DUF222 domain-containing protein from Actinomycetes: optimising a nanobody binder

The target was a DUF222 domain-containing protein from Actinomycetes, and the binder was a nanobody; residues in both are numbered sequentially along the chains shown here.

Target sequence: MTPDEVEVALARLAAQPDSRLSARADGDATSADAHLRAAVRLRDIAVVAERLQRDAVTAARAGGASWAHVGEALGISRQAAQQRFGTREPRDLAAQERLLGPVSRADEVAQLTLAGRAGWRPVASRHGEHVLTRDPQCWEVRRVSMLGPSALGGRDGWVLATTRFPDCFQVRPAT

Starting nanobody, the first baseline: DVQLVESGGGLVQPGGSLRLSCAASESISSDDDMAWYRQGPGEQRELVAVIKGSGKAFYADSVKGRFTISRDNAKNMVYLLMSNLRPEDTAVYYCNRLDPGPWGQGTQVTVSS

Structure prediction before any mutation:
């Protein structure tokens, strides 16, 4: 995909109406207001894109990629890659939140399912850890590919709860 | 910060039983959910049981039917009764409130013939 094709795709994504906020306000949307909404969405897209890049680098490292390989792929030095991606930002938990981890990718679904059946729903994820919140509903948890047809859920009661590239974590009421 | 101290571990033969204890340094709210984790040699820590403030318990599939988590809120204690122990249950066991830390020292359980 060329840089120009990426630009067109991102512009279209930024211009999409939000289906949860699809109601047209009584006031008309001026072109200035529409451009400001697009600017806000592009800011949010930039934040998400940066997080996706961190997750992808972390996944590549877990798969055995060296910092030199990461740097070559991103067009930066080994040192720059390690400096940019080698340190994790601190995580602040709200009072009702808990942390599951450290946990391997191989073990995480089983542990998330145990916590979910105990009423702890996943709400944020990154490599090796998941933020949970207390929820009156008990949950089953599954992991599906972000690139697959089930990524957003919506079938058999599964709904998207949180993501960590390239994984989507989905929940369904436990029976 | 509540400090949690694990005890009751030891060496036991396969098929044996042990009861682990978790003592809290301060009162544990009846609304707090409590958990046991374990970490085997060369492995990451894994969640094995959760007990809700109500007393309802949940277990990892690997320990269902063999382990029982319980709590005594009046004594600020959480317990893990382990029965029919297997060599793969060998681990350091930790008590936690699903909290990022700090972790206690844990209590060693060794199942060996």
């Amino acid at each position: 995909m060329t840089p120009d094709e990426v630009e067109v795709a991102l512009a279209r994504l930024a211009a999409q109406p939000d289906s949860r906020l699809s109601a047209r306000a009584d006031g008309d949307a001026t072109s200035a207001d529409a451009h400001l909404r697009a600017a806000v969405r592009l800011r949010d897209i930039a934040v998400v894109a940066e997080r996706l890049q961190r997750d992808a680098v972390t996944a590549a490292r877990a798969g055995g990629a060296s910092w030199a390989h990461v740097g070559e792929a991103l067009g930066i030095s080994r040192q720059a890659a390690q400096q940019r991606f080698g340190t994790r930002e601190p995580r602040d938990l709200a009072a009702q939140e808990r942390l599951l981890g450290p946990v391997s990718r191989a073990d995480e679904v089983a542990q998330l399912t145990l916590a979910g059946r105990a009423g702890w729903r996943p709400v944020a994820s990154r490599h090796g850890e998941h933020v949970l919140t207390r929820d009156p509903q008990c949950w089953e948890v599954r992991r599906v590919s972000m690139l697959g047809p089930s990524a957003l859920g919506g079938r058999d009661g599964w709904v998207l709860a949180t993501t960590r590239f390239p994984d989507c974590f989905q929940v369904r009421p436990a029976t | 910060d509540v400090q949690l101290v694990e005890s009751g571990g030891g060496l036991v033969q396969p098929g044996g039983s042990l009861r682990l204890s978790c003592a809290a340094s301060e009162s544990i709210s009846s609304d707090d959910d409590m958990a046991w984790y374990r970490q085997g040699p060369g492995e990451q820590r894994e969640l094995v049981a959760v007990i809700k403030g109500s007393g309802k318990a949940f277990y990892a599939d690997s320990v269902k039917g063999r382990f029982t988590i319980s709590r005594d809120n009046a004594k600020n204690m959480v317990y893990l009764l382990m029965s029919n122990l297997r060599p793969e249950d060998t681990a350091v066991y930790y008590c936690n409130r699903l909290d990022p830390g700090p972790w206690g020292q844990g209590t060693q359980v060794t199942v060996s013939s």

All structures, and all verdicts on whether a change raised, lowered or preserved binding, were computed rather than measured.

The first variant was L98M/D99N, two neighbouring mutations in CDR3. Introducing L98M/D99N into the binder increased its predicted affinity for the target. Leu98 had packed against the target's Arg98 and Trp120 and shared a backbone-to-backbone hydrogen bond with the target's Leu99. Met98 kept the packing but lost that hydrogen bond. Asp99 had made only slight contact with the target's Arg98 and Leu99, whereas Asn99 packed against Arg98. The binder's framework residue Leu47 also exchanged packing on the target's Gln111 for packing on Ala115. The fuller contact from Asn99 may have helped, but the two mutations were not separated. This variant became the new baseline.

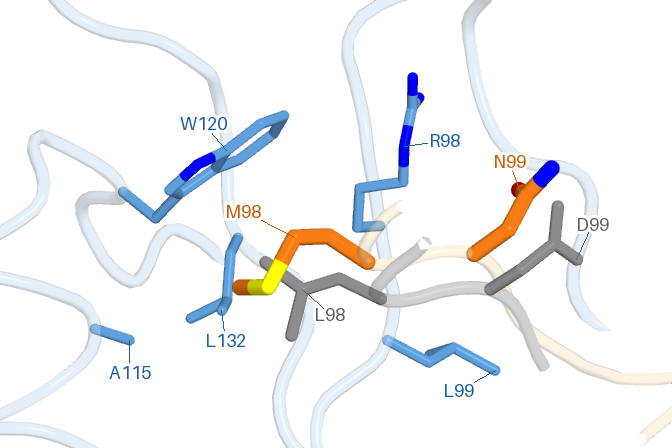
Close-up of L98M/D99N with the old side chains in gray, the new ones in orange and the target's Arg98, Leu99, Ala115, Trp120 and Leu132 in blue. Each close-up shows one of several predicted models, with close polar atoms joined by dashes; a bond that most other predictions lack is treated as absent in the text.

The next variant moved to CDR2. Here V50P/F58R was examined, and predicted binding to the target was greatly diminished by it. In the baseline, Val50 packed on the target's Ala118, and Phe58 packed on Arg117 and Ala118. With both mutations in place, the model could not settle on a reliable placement of the binder, so no new contacts can be described. A likely contributor is charge: Arg58 would put a positive side chain where Phe58 had lain against the target's own Arg117. Pro50 may have done harm as well, and the variant cannot divide the blame. The baseline stayed as it was.

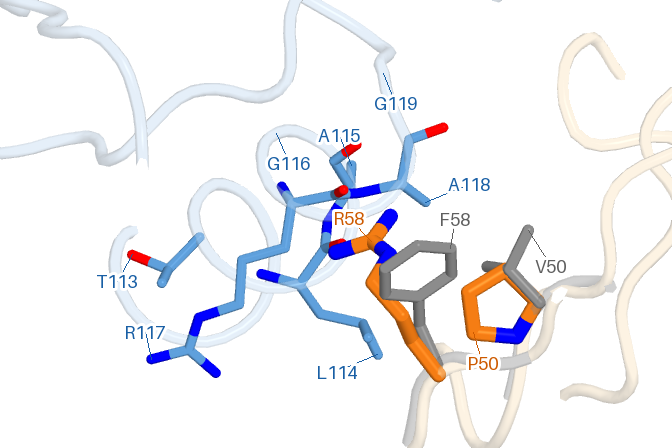
Close-up of V50P/F58R, laid onto the earlier design's pose, with the target's Thr113, Leu114, Ala115, Gly116, Arg117, Ala118 and Gly119.

M98N returned to CDR3 as a single mutation. Given M98N, the model would expect binding that was far weaker. Met98 had packed on the target's Arg98 and Trp120; with Asn98, the predicted complex lost its definition altogether. Asparagine is shorter and more polar than methionine, so it was probably a poor substitute for a side chain lying against the broad aromatic face of Trp120. Because nothing else changed, the loss belongs to this mutation. The baseline was retained.

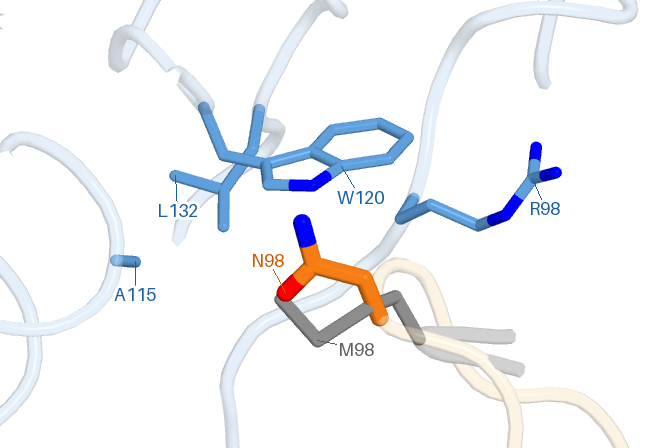
Close-up of M98N, laid onto the earlier design's pose, with the target's Arg98, Ala115, Trp120 and Leu132.

One residue earlier in CDR3, R97E reversed a charge. The outcome of R97E was a predicted loss of binding to the target. Arg97 had contributed a hydrogen bond from its backbone, not its side chain, to the target's Arg98. Glu97 held no lasting contact with the target. An acidic residue might have been expected to suit a neighbouring arginine, but no salt bridge appeared, and the missing backbone hydrogen bond is the simplest explanation for the decline. The baseline did not change.

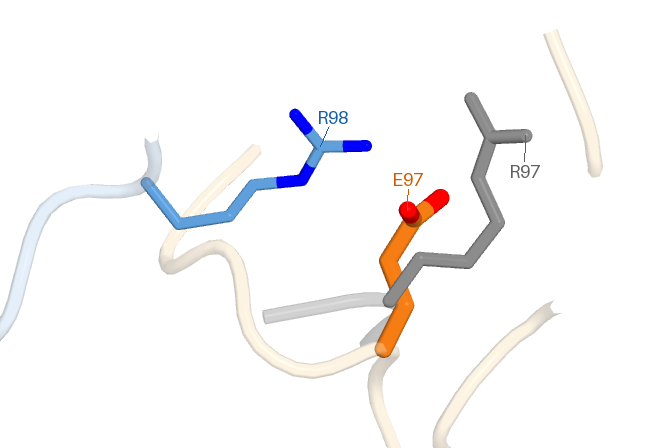
Close-up of R97E with the target's Arg98.

V50T/R97N combined a CDR2 mutation with another replacement at position 97. In the V50T/R97N variant, the binder's predicted hold on the target was much weaker. Val50 had packed on the target's Ala118, and Arg97 had made its backbone hydrogen bond to the target's Arg98; neither contact could be traced in the variant, whose placement was uncertain. Threonine is close to valine in size but carries a polar hydroxyl, which may fit less well against the small, nonpolar Ala118. How much of the loss came from Asn97 is unknown. The baseline stood.

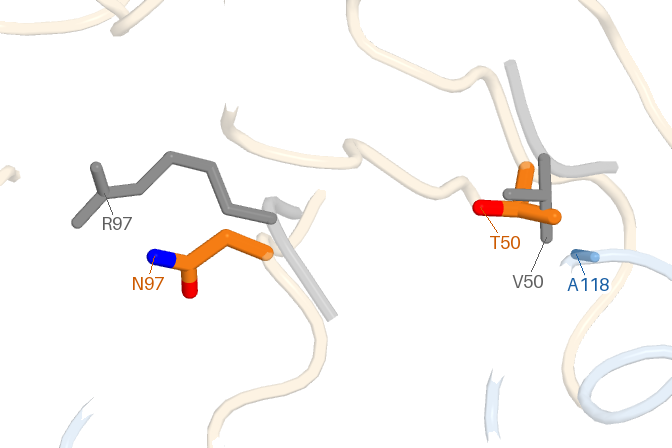
Close-up of V50T/R97N with the target's Ala118.

D31G removed a charged side chain from CDR1. Introducing D31G into the binder left its predicted affinity for the target essentially unchanged. Asp31 had made a backbone hydrogen bond to the target's Arg134, and Gly31 made the same one. That fits the result: the contact did not depend on the side chain that was removed. Elsewhere, the binder's Asn99 gained a side-chain hydrogen bond to the backbone of the target's Gly101, with no clear predicted benefit. The mutation was not carried forward.

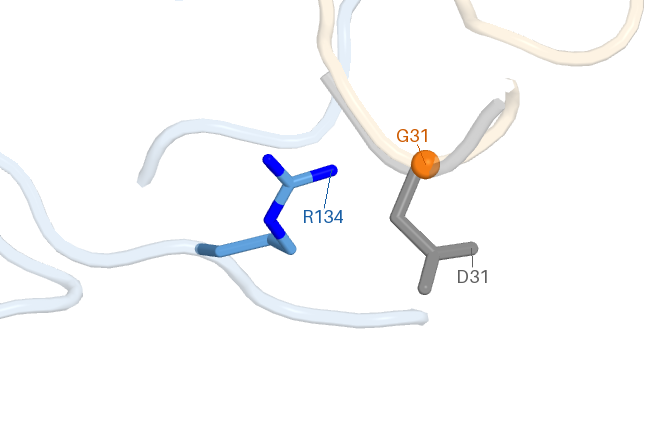
Close-up of D31G with the target's Arg134.

Three mutations then came together, two in CDR1 and one in CDR2. Here D31Y/D33Q/K52M was examined, and predicted binding to the target was greatly diminished by it. Asp33 had been the busiest of the three, with a hydrogen bond to the target's Trp120, packing on the same residue and a salt bridge with Arg134. Lys52 had hydrogen-bonded to the backbone of the target's Ala118 while sitting near the like-charged Arg134. No dependable complex was predicted for the variant. Neutral Gln33 cannot form a salt bridge with Arg134, which probably mattered, though the other two mutations may share responsibility. The baseline was kept.

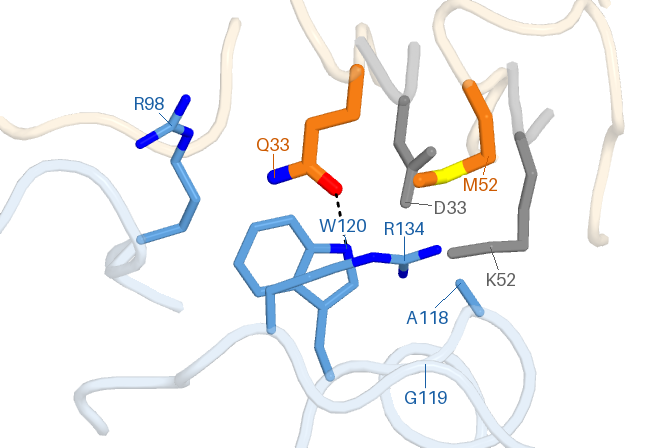
Close-up of D33Q/K52M, from the variant that also carried D31Y, with the target's Arg98, Ala118, Gly119, Trp120 and Arg134.

D33W tested position 33 alone. Given D33W, the model would expect binding that was severely diminished. The baseline's Asp33 contacted both the target's Trp120 and Arg134, and the variant gave no trustworthy arrangement in which to look for replacements. Tryptophan is much larger than aspartate and has no negative charge to offer Arg134, so both bulk and lost charge could be at fault. An aromatic side chain was evidently not enough here, even with a tryptophan on the target side. The baseline was unchanged.

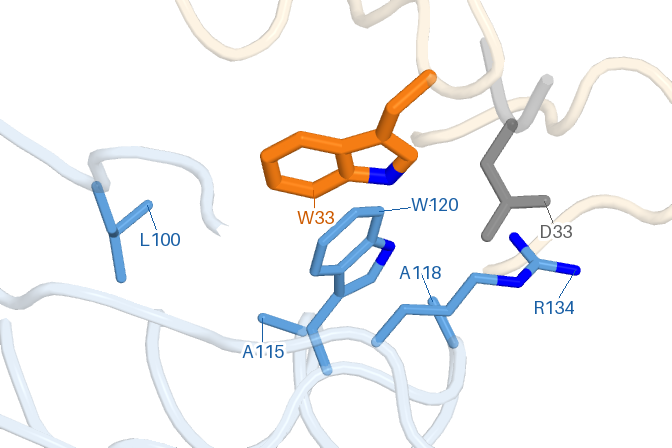
Close-up of D33W with the target's Leu100, Ala115, Ala118, Trp120 and Arg134.

D31H/N99D paired a CDR1 mutation with a return to aspartate at position 99. The outcome of D31H/N99D was a large predicted loss of binding to the target. His31 kept only a slight contact with the target's Arg134, without the earlier backbone hydrogen bond. Asp99 still packed on the target's Arg98 and added a salt bridge with it, while the binder's Asp33 stopped packing on Trp120. The contacts lost around CDR1 may have outweighed the new salt bridge, but they do not fully account for so large a drop. The baseline remained in place.

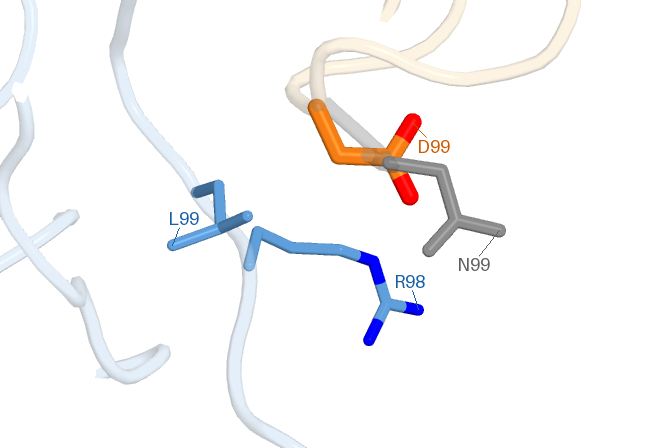
Close-up of N99D, from the variant that also carried D31H, with the target's Arg98 and Leu99.

P100L was a single mutation near the end of CDR3. In the P100L variant, the binder's predicted hold on the target was stronger. Pro100 had only grazed the target's Leu99 in the baseline, whereas Leu100 packed on the target's Arg98. In CDR2, the binder's Val50 also gained packing on Leu114. Leucine's longer, flexible side chain probably covered the target better than the compact proline ring. With no other mutation present, the gain can be assigned to P100L, and this variant became the new baseline.

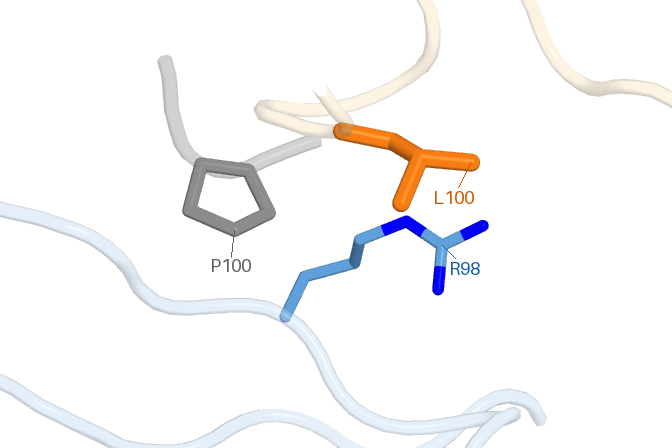
Close-up of P100L, with the old binder laid onto the new pose, and the target's Arg98.

N99D/L100G altered two adjacent CDR3 residues. Introducing N99D/L100G into the binder greatly decreased its predicted affinity for the target. Asn99 had by now formed a side-chain hydrogen bond to the backbone of the target's Leu99; Asp99 instead packed on Trp120 and formed a salt bridge with Arg134. Gly100 made only marginal contact with the target's Arg98, where Leu100 had packed. Packing by the binder's Val50 on Leu114, Lys52 on Ala118 and Met98 on Arg98 disappeared too. Glycine has no side chain to cover the surface, a probable part of the loss, although the effect of Asp99 was not isolated. The baseline held.

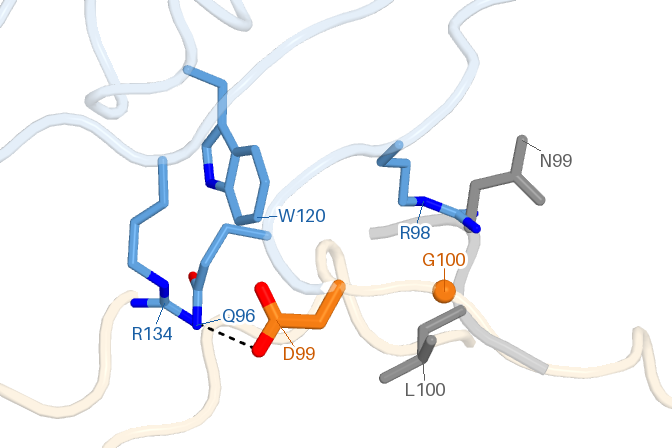
Close-up of N99D/L100G, with the old binder laid onto the new pose, and the target's Gln96, Arg98, Trp120 and Arg134.

D33E/L100V joined a CDR1 mutation to one in CDR3. Here D33E/L100V was examined, and predicted binding to the target was diminished by it. Glu33 kept the hydrogen bond to, and the packing on, the target's Trp120, but not the salt bridge with Arg134. Val100 still packed on the target's Arg98. Packing by the binder's Val50 on Leu114 and Lys52 on Ala118 was lost, as was Met98's backbone hydrogen bond to Arg98. Glutamate has the same charge as aspartate but is longer, so the lost salt bridge suggests that length matters at position 33. Val100 may also have contributed. The baseline was not replaced.

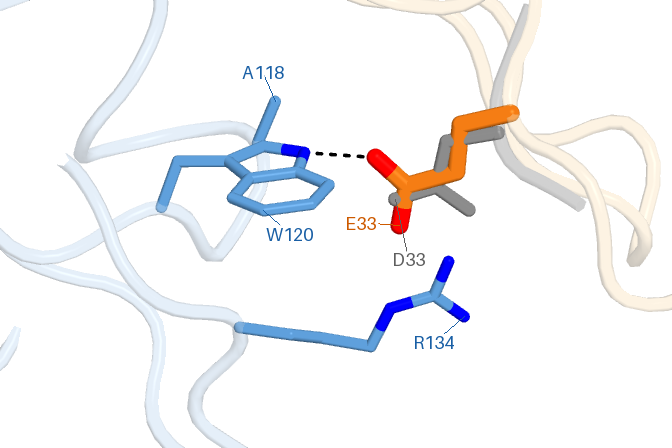
Close-up of D33E, from the variant that also carried L100V, with the target's Ala118, Trp120 and Arg134.

F58V/R97Q/G101A spanned CDR2 and CDR3. Given F58V/R97Q/G101A, the model would expect binding that was improved. Phe58 had packed on the target's Arg117 and Ala118; the smaller Val58 packed on both and also on Leu114. Gln97 preserved the backbone hydrogen bond to the target's Arg98, and neither Gly101 nor Ala101 made a lasting contact. There were losses as well: the binder's Val50 no longer packed on Leu114, and Met98 gave up its backbone hydrogen bond to Arg98. The broader nonpolar contact of Val58 is a plausible source of the gain, but the three mutations were not tested apart. This variant became the new baseline.

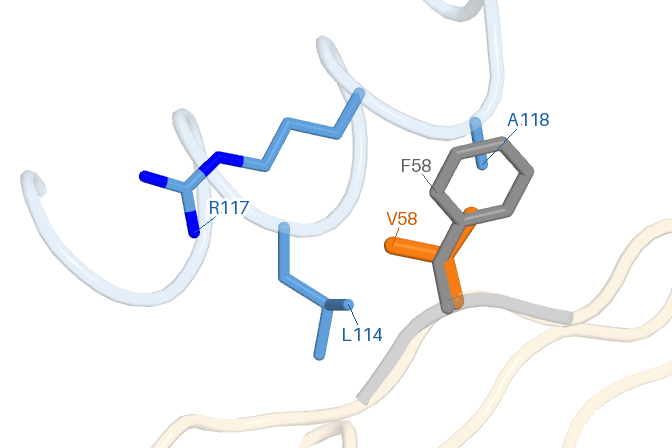
Close-up of F58V, from the variant that also carried R97Q/G101A, with the target's Leu114, Arg117 and Ala118.

V58L/L100I exchanged aliphatic residues for others of similar character. The outcome of V58L/L100I was a predicted loss of binding to the target. Leu58 packed on the target's Arg117 and Ala118 but not on Leu114, which Val58 had reached. Ile100 kept its packing on the target's Arg98 and added Pro90. The lost Leu114 contact may have counted for more than the added one, which would mean that side-chain shape matters here as well as greasiness. Neither mutation was tested alone. The baseline stayed.

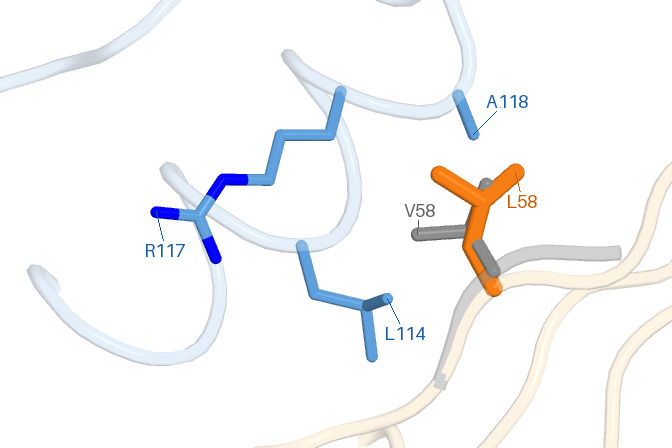
Close-up of V58L, from the variant that also carried L100I, with the target's Leu114, Arg117 and Ala118.

D33N/Y59H changed one residue in CDR1 and one in CDR2. In the D33N/Y59H variant, the binder's predicted hold on the target was weaker. Asn33 retained the hydrogen bond to, and the packing on, the target's Trp120 but had no charge with which to keep the salt bridge to Arg134. Tyr59 and His59 alike made only faint contact with the target's Leu114. The binder's Lys52 also lost its hydrogen bond to the backbone of Ala118, while Gln44 gained packing on Val103. The missing salt bridge is a reasonable explanation, with a part for His59 not excluded. The baseline was left in place.

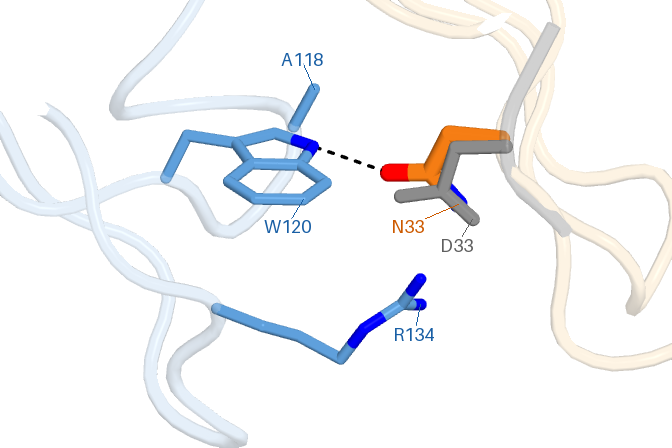
Close-up of D33N, from the variant that also carried Y59H, with the target's Ala118, Trp120 and Arg134.

The best design overall was therefore the F58V/R97Q/G101A variant, which also carried L98M/D99N and P100L, and it was predicted to bind far better than the starting nanobody.

Best nanobody sequence: DVQLVESGGGLVQPGGSLRLSCAASESISSDDDMAWYRQGPGEQRELVAVIKGSGKAVYADSVKGRFTISRDNAKNMVYLLMSNLRPEDTAVYYCNQMNLAPWGQGTQVTVSS

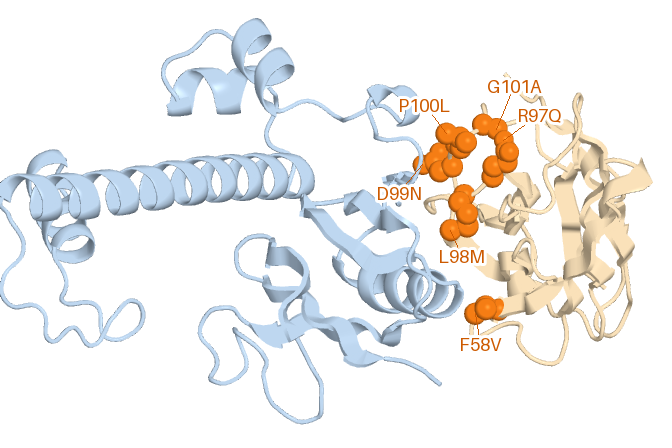
The whole final complex, with the target in pale blue, the binder in pale orange and the side chains that differ from the start as orange spheres.

For this target, the predictions favor a binder that pairs one well-placed acid with a set of fitted nonpolar side chains. The acid is Asp33, which meets the target's Trp120 and Arg134. Every replacement tried there scored lower in prediction: tryptophan alone, and glutamine, glutamate and asparagine alongside other mutations. Both the negative charge and the short side chain therefore seem worth keeping. Position 31 is more forgiving, since glycine preserved its backbone hydrogen bond to Arg134 at no predicted cost.

In CDR2, positions 50 and 58 face the target's helical patch of Leu114, Arg117 and Ala118. Valine is favored at both, though every test there involved more than one mutation. Proline and threonine at 50, and arginine at 58, appeared only in variants with large predicted losses. Lys52 can hydrogen-bond to the backbone of Ala118; its one replacement, methionine, was never tested separately.

In CDR3, position 98 favors a long nonpolar side chain such as methionine against the target's Arg98 and Trp120, and polar asparagine is best avoided. Position 100 favors leucine, which improved on proline by itself; glycine, valine and isoleucine each came with a predicted loss, but always in company. Position 97 works mainly through its backbone, so glutamine is tolerated and glutamate is not. At 99, asparagine looks safer than aspartate: aspartate formed salt bridges with the target's arginines in two variants, yet both were predicted to bind far worse. A new salt bridge, in other words, is no guarantee of a better binder if it comes at the expense of the surrounding contacts.